Designing a nanobody against a Capnocytophaga ochracea protein

The target is the bacterial Pleckstrin homology domain-containing protein from Capnocytophaga ochracea.

Target sequence: MKDIDSITLVNELPKFVLRTNGFDVGIIKKGFFKTEKGDVYKLSLRVNTKPYIKIYHSKNQILFLNYGDSIQTLQLFNNIKTHMK

Starting nanobody, numbered sequentially along the chain: QVQLQESGGGLVQAGGSLRLSCAASGGTISNYDMGWFRQAPGKEREFVAASFLINGGNYYADSVRGRFTISRDNAKNTVYLEMNSLKPEDTAVYYCAAHPASGTSTKESYRKKFWGQGTQVTVSS

The predicted pose of the binder on its target:
């Protein structure tokens, strides 16, 4: 993950108004989603399981992701953080 | 199997402080990544703080950063959450959680996740 500027853990997602490309069934969101302000974020997550990992990529790209288990999400966060330089 | 017991909750006025404790037994916290979560009535459980062992550190939800501090006492086998400048929105049941740190457990143990029973924190205005 060489192009990551930073990552954080967040409990809330931005409010989305449009799926531009991807998959949105029940609690699962994957793909690109647009906010009312016009920001486009990449998602790969389950909305009912907090927290989410917010990844700030270079070029102002933002990704939100998690697993369906909060503890696994924390483990993923730490694994990513450990491999950042 | 590690077992977790939270304590230190109670009723406190806004602006006040509490320290929660999470005592572990049946395992040593020096082998576990540790975390605090909370759940208010009618809401999903949310992340509060985490303490990772390997190249980690302490991480906090934005809503508590600067006000809450997670810490460990390995000699007492206990994890703490110091909560300062408490707000009514901090009212919740607080849960301690543990997971074996990567590279410190067997494959079967690595999949196990441990939760305490919770301690109630109520912040009045």
């Amino acid at each position: 993950m060489k192009d990551i500027d930073s990552i954080t853990l967040v409990n809330e997602l931005p409010k989305f108004v449009l799926r531009t490309n991807g998959f949105d069934v029940g609690i699962i969101k994957k793909g690109f989603f647009k906010t009312e302000k016009g920001d486009v974020y990449k998602l790969s997550l389950r909305v009912n399981t907090k927290p989410y990992i917010k990844i700030y990529h270079s070029k102002n790209q933002i990704l939100f992701l998690n697993y369906g288990d909060s503890i696994q999400t924390l483990q993923l966060f730490n694994n990513i953080k450990t491999h950042m330089k | 199997q590690v077992q977790l017991q939270e304590s230190g909750g109670g009723l406190v006025q806004a602006g006040g402080s509490l320290r929660l404790s999470c005592a572990a037994s049946g395992g040593t916290i020096s082998n576990y990544d540790m975390g605090w979560f909370r759940q208010a009535p009618g809401k999903e459980r949310e992340f509060v703080a985490a303490s990772f062992l390997i190249n980690g550190g302490n991480y906090y939800a934005d809503s508590v950063r600067g006000r809450f501090t997670i810490s460990r006492d390995n000699a007492k086998n206990t994890v703490y959450l110091e909560m300062n400048s408490l707000k009514p929105e901090d009212t919740a049941v607080y849960y301690c959680a543990a997971h074996p740190a990567s590279g410190t457990s067997t494959k079967e143990s690595y999949r196990k996740k441990f939760w305490g029973q919770g301690t109630q924190v109520t912040v009045s205005s």

All structures and binding effects described here come from computation rather than experiment.

Problem: The starting design is the first template. Its CDR2 residue Y59 rests against target F77 and K81. What does Y to E at position 59 do?

Solution: The variant comes out far behind in the prediction, with no reliable binding pose. A short, charged carboxylate is probably a poor partner for the target's phenyl ring, even with a lysine nearby.

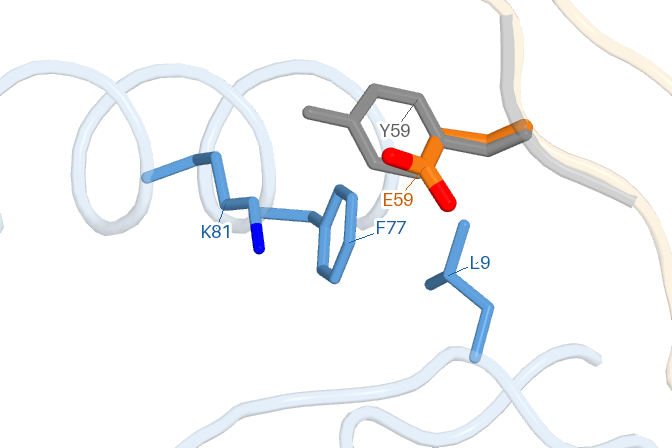
Y to E at position 59, overlaid on the template's pose, with the old side chain gray, the new one orange, and target L9, F77 and K81 blue. Dashes in these pictures mark polar contacts in a single prediction; the discussion ignores those that don't recur across predictions.

Problem: Binder F52, also in CDR2, lies against L74, F77 and N78 on a target helix. How does F to L at position 52 fare?

Solution: In the prediction it comes out behind. Leucine keeps target F77 and N78 but loses L74, while binder P100 gains a backbone hydrogen bond to target Q75. The smaller side chain seems to cover the helix less well than the ring.

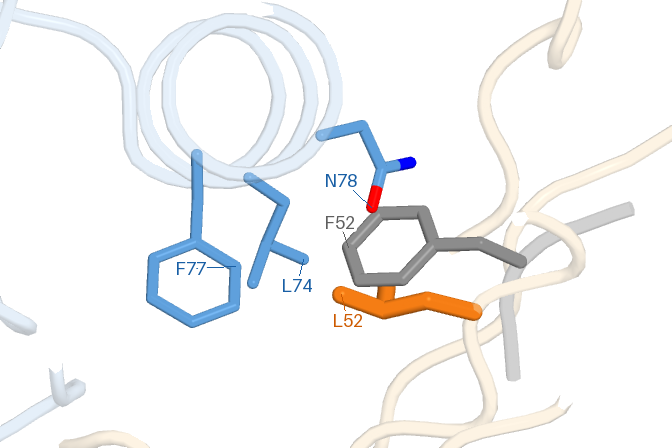
F to L at position 52, with target L74, F77 and N78.

Problem: A50 in the binder's CDR2 only grazes target L74. What follows from A to L at position 50?

Solution: This variant falls far behind in the prediction and cannot be placed on the target with confidence. Leucine suits a hydrophobic neighbor chemically, so the likely trouble is a lack of room.

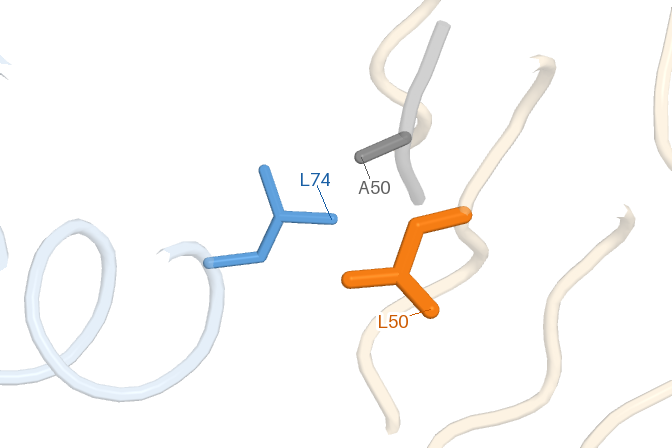
A to L at position 50, with target L74.

Problem: The next variant combines F to R at position 52 with P to F at position 100. Binder F52 touches target L74, F77 and N78, while P100 in CDR3 has no steady contact. How does the pair compare with the template?

Solution: It comes out far behind, and the prediction settles on no dependable pose. Putting a charge against hydrophobic residues could be costly, as could removing a proline that shapes CDR3. The two effects cannot be separated.

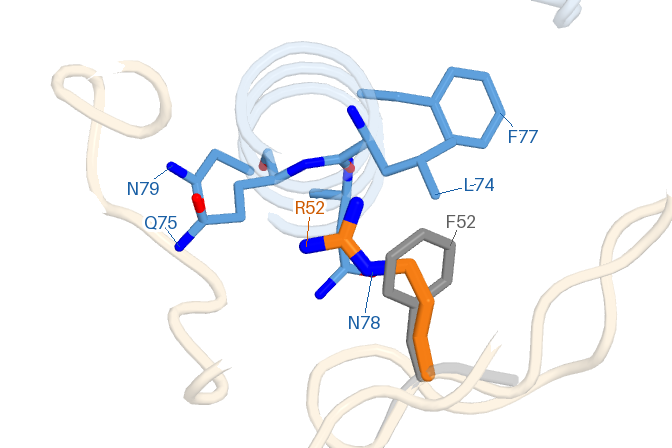
F to R at position 52, overlaid on the template's pose, with target L74, Q75, F77, N78 and N79.

Problem: Consider I to R at position 54 together with H to K at position 99. Binder I54 in CDR2 brushes target N78 and T82. H99 in CDR3 sits against target I71 and Q75 and hydrogen bonds to the latter. What happens?

Solution: The variant comes out ahead in the prediction and becomes the template. R54 makes a backbone hydrogen bond to target N78, and K99 forms a salt bridge with target D69 while lying along I71, Q72 and Q75. Binder D33, F52 and P100 gain contacts with target Q75, while binder K113 and W115 stop packing against I71. Lysine's reach and positive charge plausibly suit the acidic site, though neither substitution can be credited alone.

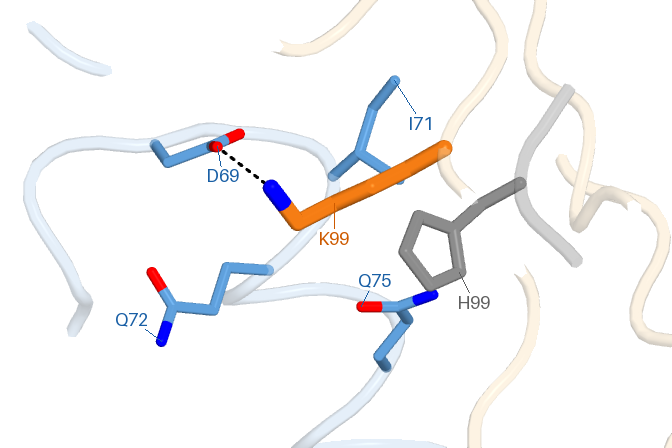
H to K at position 99, with target D69, I71, Q72 and Q75.

Problem: In this template, F52 contacts target L74, Q75 and N78. What does F to L at position 52 do in the new setting?

Solution: The prediction puts it far behind. Leucine holds target L74 and Q75 but loses N78, and binder F37, N55 and A97 lose their respective contacts with target L74, T82 and I71. The aromatic ring may help seat the surrounding interface.

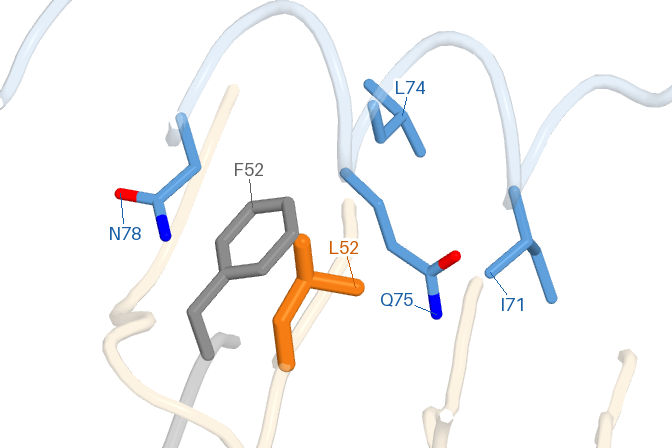
F to L at position 52, with target I71, L74, Q75 and N78.

Problem: Binder S102 in CDR3 has no lasting contact with the target. Where does S to H at position 102 land?

Solution: It comes out about level in the prediction, and the template stays. Histidine finds no steady partner either, which probably explains the indifference.

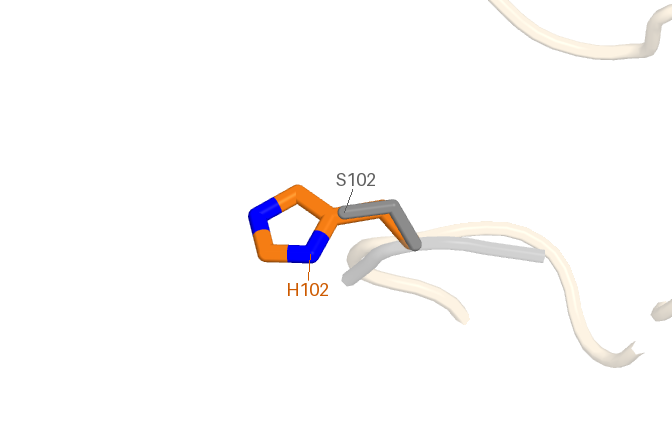
S to H at position 102, with no target residue near enough to draw.

Problem: Binder D33 in CDR1 hydrogen bonds to target Q75, and A97 in CDR3 rests on target I71. What comes of D to M at position 33 plus A to G at position 97?

Solution: The prediction is roughly a tie, and neither substitution is kept. M33 lies against target I71, L74 and Q75, while G97 hardly reaches I71. Binder F52 shifts from target Q75 to F77, and binder Y59 and W115 pick up target L9 and I71, respectively. Binder R54 loses its hydrogen bond and N55 its packing. The gains and losses may simply cancel.

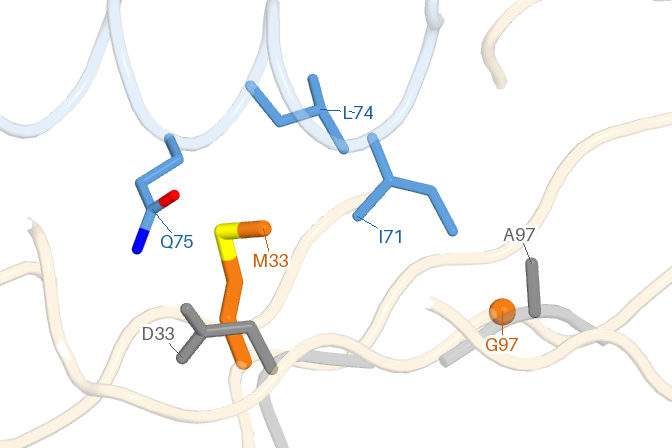
D to M at position 33 and A to G at position 97, with target I71, L74 and Q75.

Problem: K113 in the binder's CDR3 now makes only glancing contact with target D69. How does K to Y at position 113 turn out?

Solution: Tyrosine comes out far behind in the prediction. It packs against target D69 and I71, but binder D33 loses its hydrogen bond to Q75 and binder A97 loses its hold on I71. The bulky ring appears to make its contacts at the expense of others.

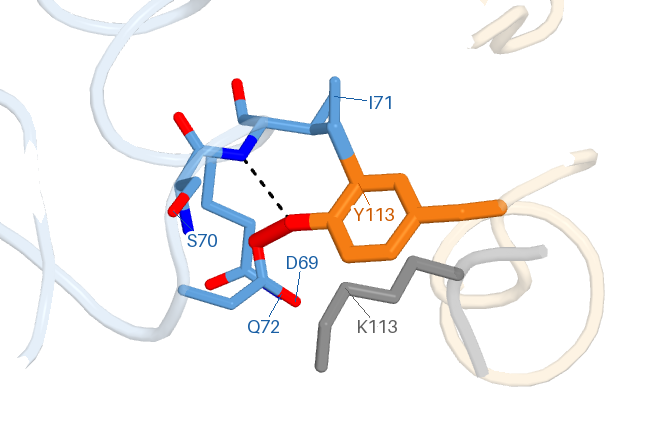
K to Y at position 113, with target D69, S70, I71 and Q72.

Problem: Binder R54 has a backbone hydrogen bond to target N78. What is the effect of R to K at position 54?

Solution: The two run about even in the prediction, so arginine remains. Lysine makes the same bond, suggesting that either long, positive side chain serves here.

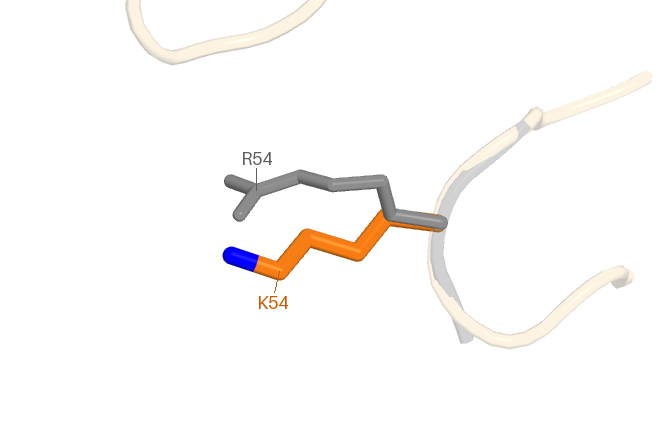
R to K at position 54, with no target residue within drawing range.

Problem: In the binder's CDR2, N55 leans on target T82 and G56 skims target N78. What about N to D at position 55 with G to K at position 56?

Solution: The pair comes out behind in the prediction. D55 only brushes target K85, K56 has no steady contact, and the bond between binder R54 and target N78 disappears. Losing glycine's flexibility may reshape the loop, but the new aspartate could also be responsible.

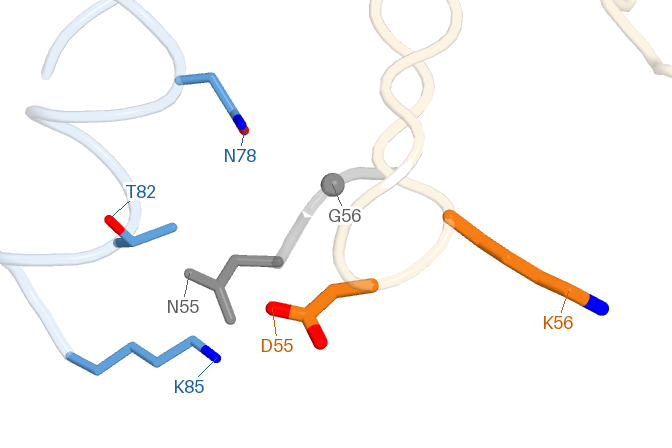
N to D at position 55 and G to K at position 56, with target N78, T82 and K85.

Problem: Return to binder R54 and its backbone hydrogen bond with target N78. How does R to N at position 54 compare?

Solution: Asparagine ends up behind the template in the prediction. It makes no stable contact, and its neighbor N55 comes away from target T82. Since lysine is tolerated, length or positive charge may help position this loop.

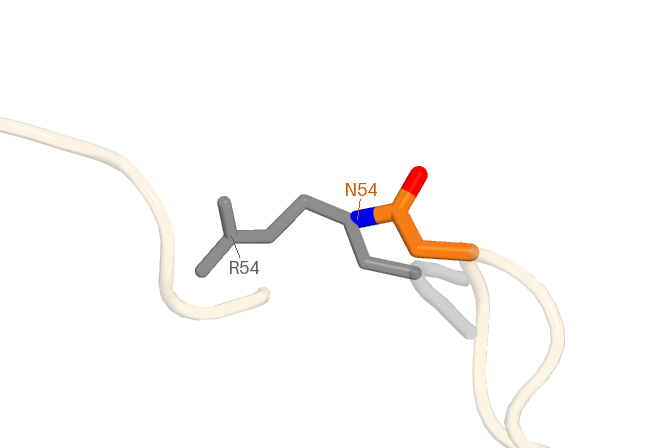
R to N at position 54, with no target residue close enough to show.

Problem: Binder A98 in CDR3 lightly touches target I71. What does A to H at position 98 bring?

Solution: The prediction places this variant behind. Histidine touches target I71 just as lightly, so the contacts do not explain the result.

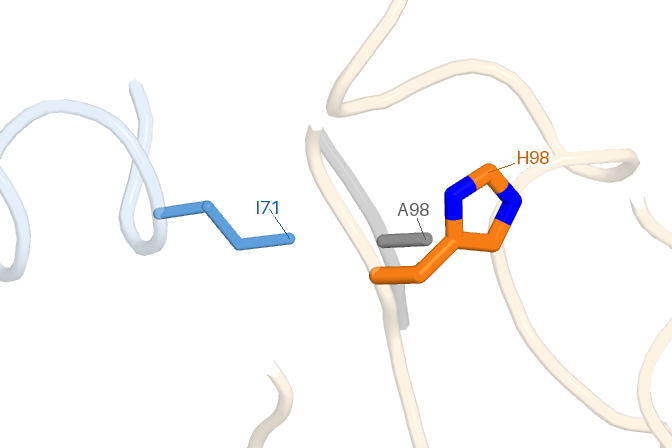
A to H at position 98, with target I71.

Problem: In the current template, Y59 packs against target F77 and K81 and hydrogen bonds to N78. What happens with Y to R at position 59?

Solution: It comes out far behind in the prediction. Arginine retains only target F77, and binder N55 loses target T82. With glutamate also faring badly, this spot seems to disfavor charge of either sign.

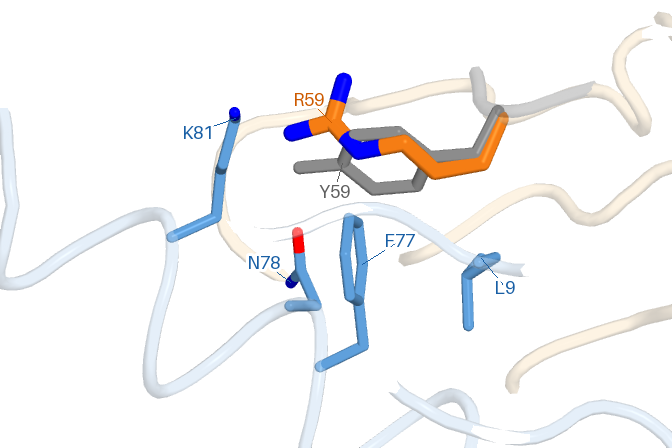
Y to R at position 59, with target L9, F77, N78 and K81.

Problem: Binder A97 sits against target I71. How does A to V at position 97 fare?

Solution: Valine comes out behind in the prediction. It still meets target I71, as binder K113 now does too, but the backbone hydrogen bond between binder P100 and target Q75 is lost. The branched side chain may nudge CDR3 out of place.

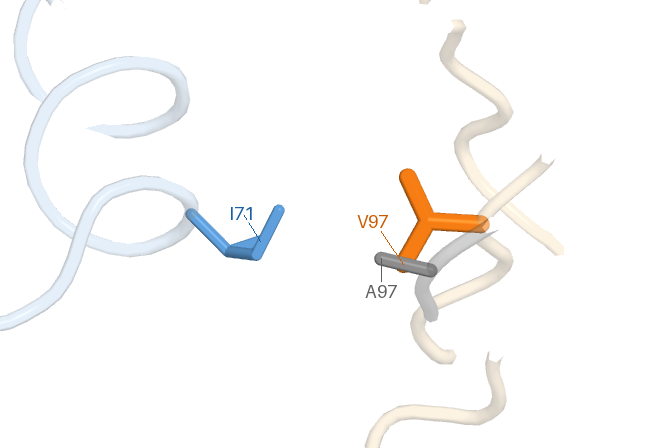
A to V at position 97, with target I71.

Problem: Binder Y59 contacts target F77, N78 and K81. What is the result of Y to Q at position 59?

Solution: The variant finishes behind in the prediction. Glutamine meets target L9 and F77 but gives up N78 and K81. Binder D33 and F52 leave target Q75 for N78 and F77, respectively, binder F37 gains target P51, and binder R54 loses its hydrogen bond. A neutral amide is perhaps less disruptive than a charge, yet still too polar for this patch.

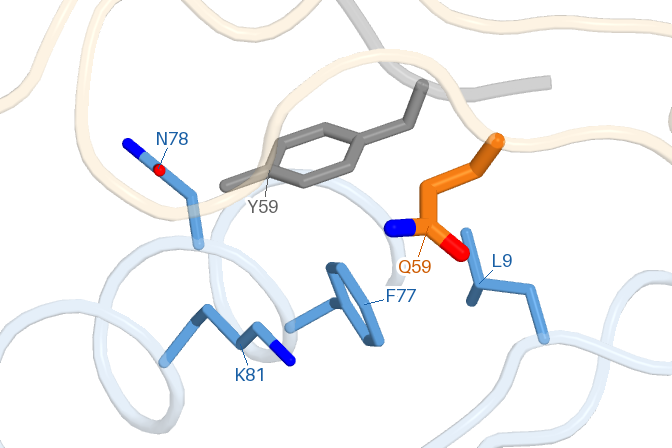
Y to Q at position 59, with target L9, F77, N78 and K81.

Problem: Binder K113 still only grazes target D69. What does K to T at position 113 do?

Solution: Threonine comes out ahead in the prediction, and this variant becomes the template. T113 hydrogen bonds to target D69 and packs against I71. Its hydroxyl and methyl groups likely match these adjacent acidic and hydrophobic residues without the bulk of tyrosine.

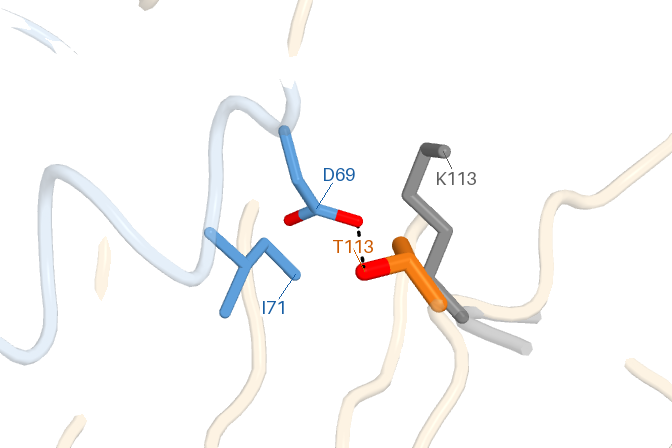
K to T at position 113, with target D69 and I71.

Problem: Binder F52 rests on target L74, Q75 and N78, while binder G56 just reaches target N78 and T82. What follows from F to L at position 52 with G to L at position 56?

Solution: The combination drops far behind in the prediction, without a trustworthy pose. Leucine at position 52 is unfavorable in both earlier templates and probably contributes, while the share of position 56 is unknown.

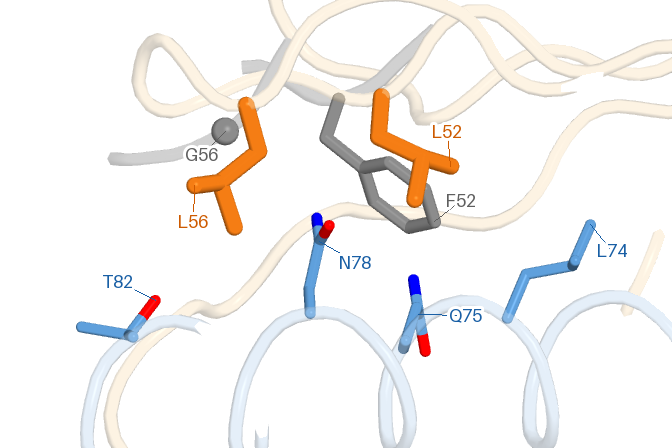
F to L at position 52 and G to L at position 56, with target L74, Q75, N78 and T82.

Problem: Binder Y59 now lies against target F77 and N78 and hydrogen bonds to N78. Where does Y to P at position 59 land?

Solution: It comes out about level in the prediction, and the template keeps tyrosine. Proline packs against target L9 and F77 without the hydrogen bond, and binder F52 loses target Q75. Set beside glutamate, arginine and glutamine, this suggests that nonpolar packing matters more here than aromaticity or the bond.

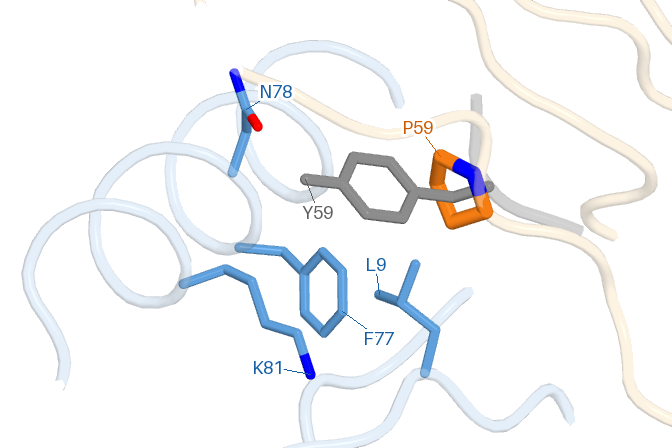
Y to P at position 59, with target L9, F77, N78 and K81.

The best design carries I to R at position 54, H to K at position 99 and K to T at position 113. It comes out far ahead of the starting nanobody in the prediction, with a confidently modelled interface.

Final sequence: QVQLQESGGGLVQAGGSLRLSCAASGGTISNYDMGWFRQAPGKEREFVAASFLRNGGNYYADSVRGRFTISRDNAKNTVYLEMNSLKPEDTAVYYCAAKPASGTSTKESYRKTFWGQGTQVTVSS

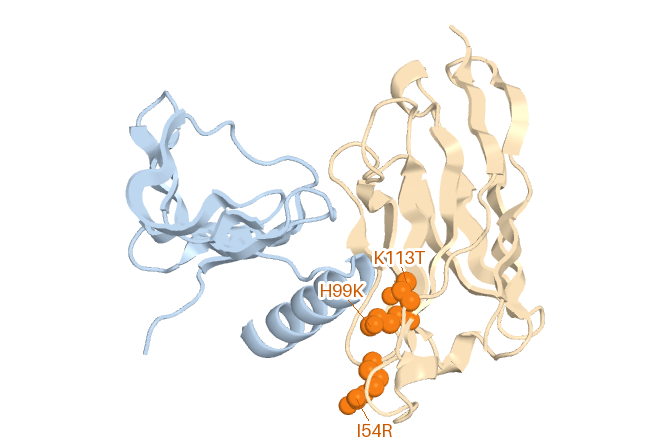
The final complex, with the target pale blue, the binder pale orange and the side chains that differ from the start as orange spheres.

The predictions favor a binder that covers the target helix from S70 to T82 and offers polar partners to the adjacent D69. In CDR3, that means lysine at position 99 for a salt bridge and threonine at 113 for a hydrogen bond, both also packing against target I71. In CDR2, they favor phenylalanine at 52, arginine or lysine at 54, and tyrosine or proline at 59 against target F77.

Around these positions, binder D33 and P100 hydrogen bond to target Q75, and binder N55 rests on T82. In the framework, F37 meets target S70 and I71, F47 covers target L9, P51 and L74, and E44 and E46 reach target loops, though no variant tests these residues.

The predictions argue against leucine at binder position 52, a charge or glutamine at 59, asparagine at 54 and a bulky ring at 113. They also favor leaving the alanines at 50, 97 and 98 small and, on the weaker evidence of paired substitutions, keeping binder N55 and G56 as they are.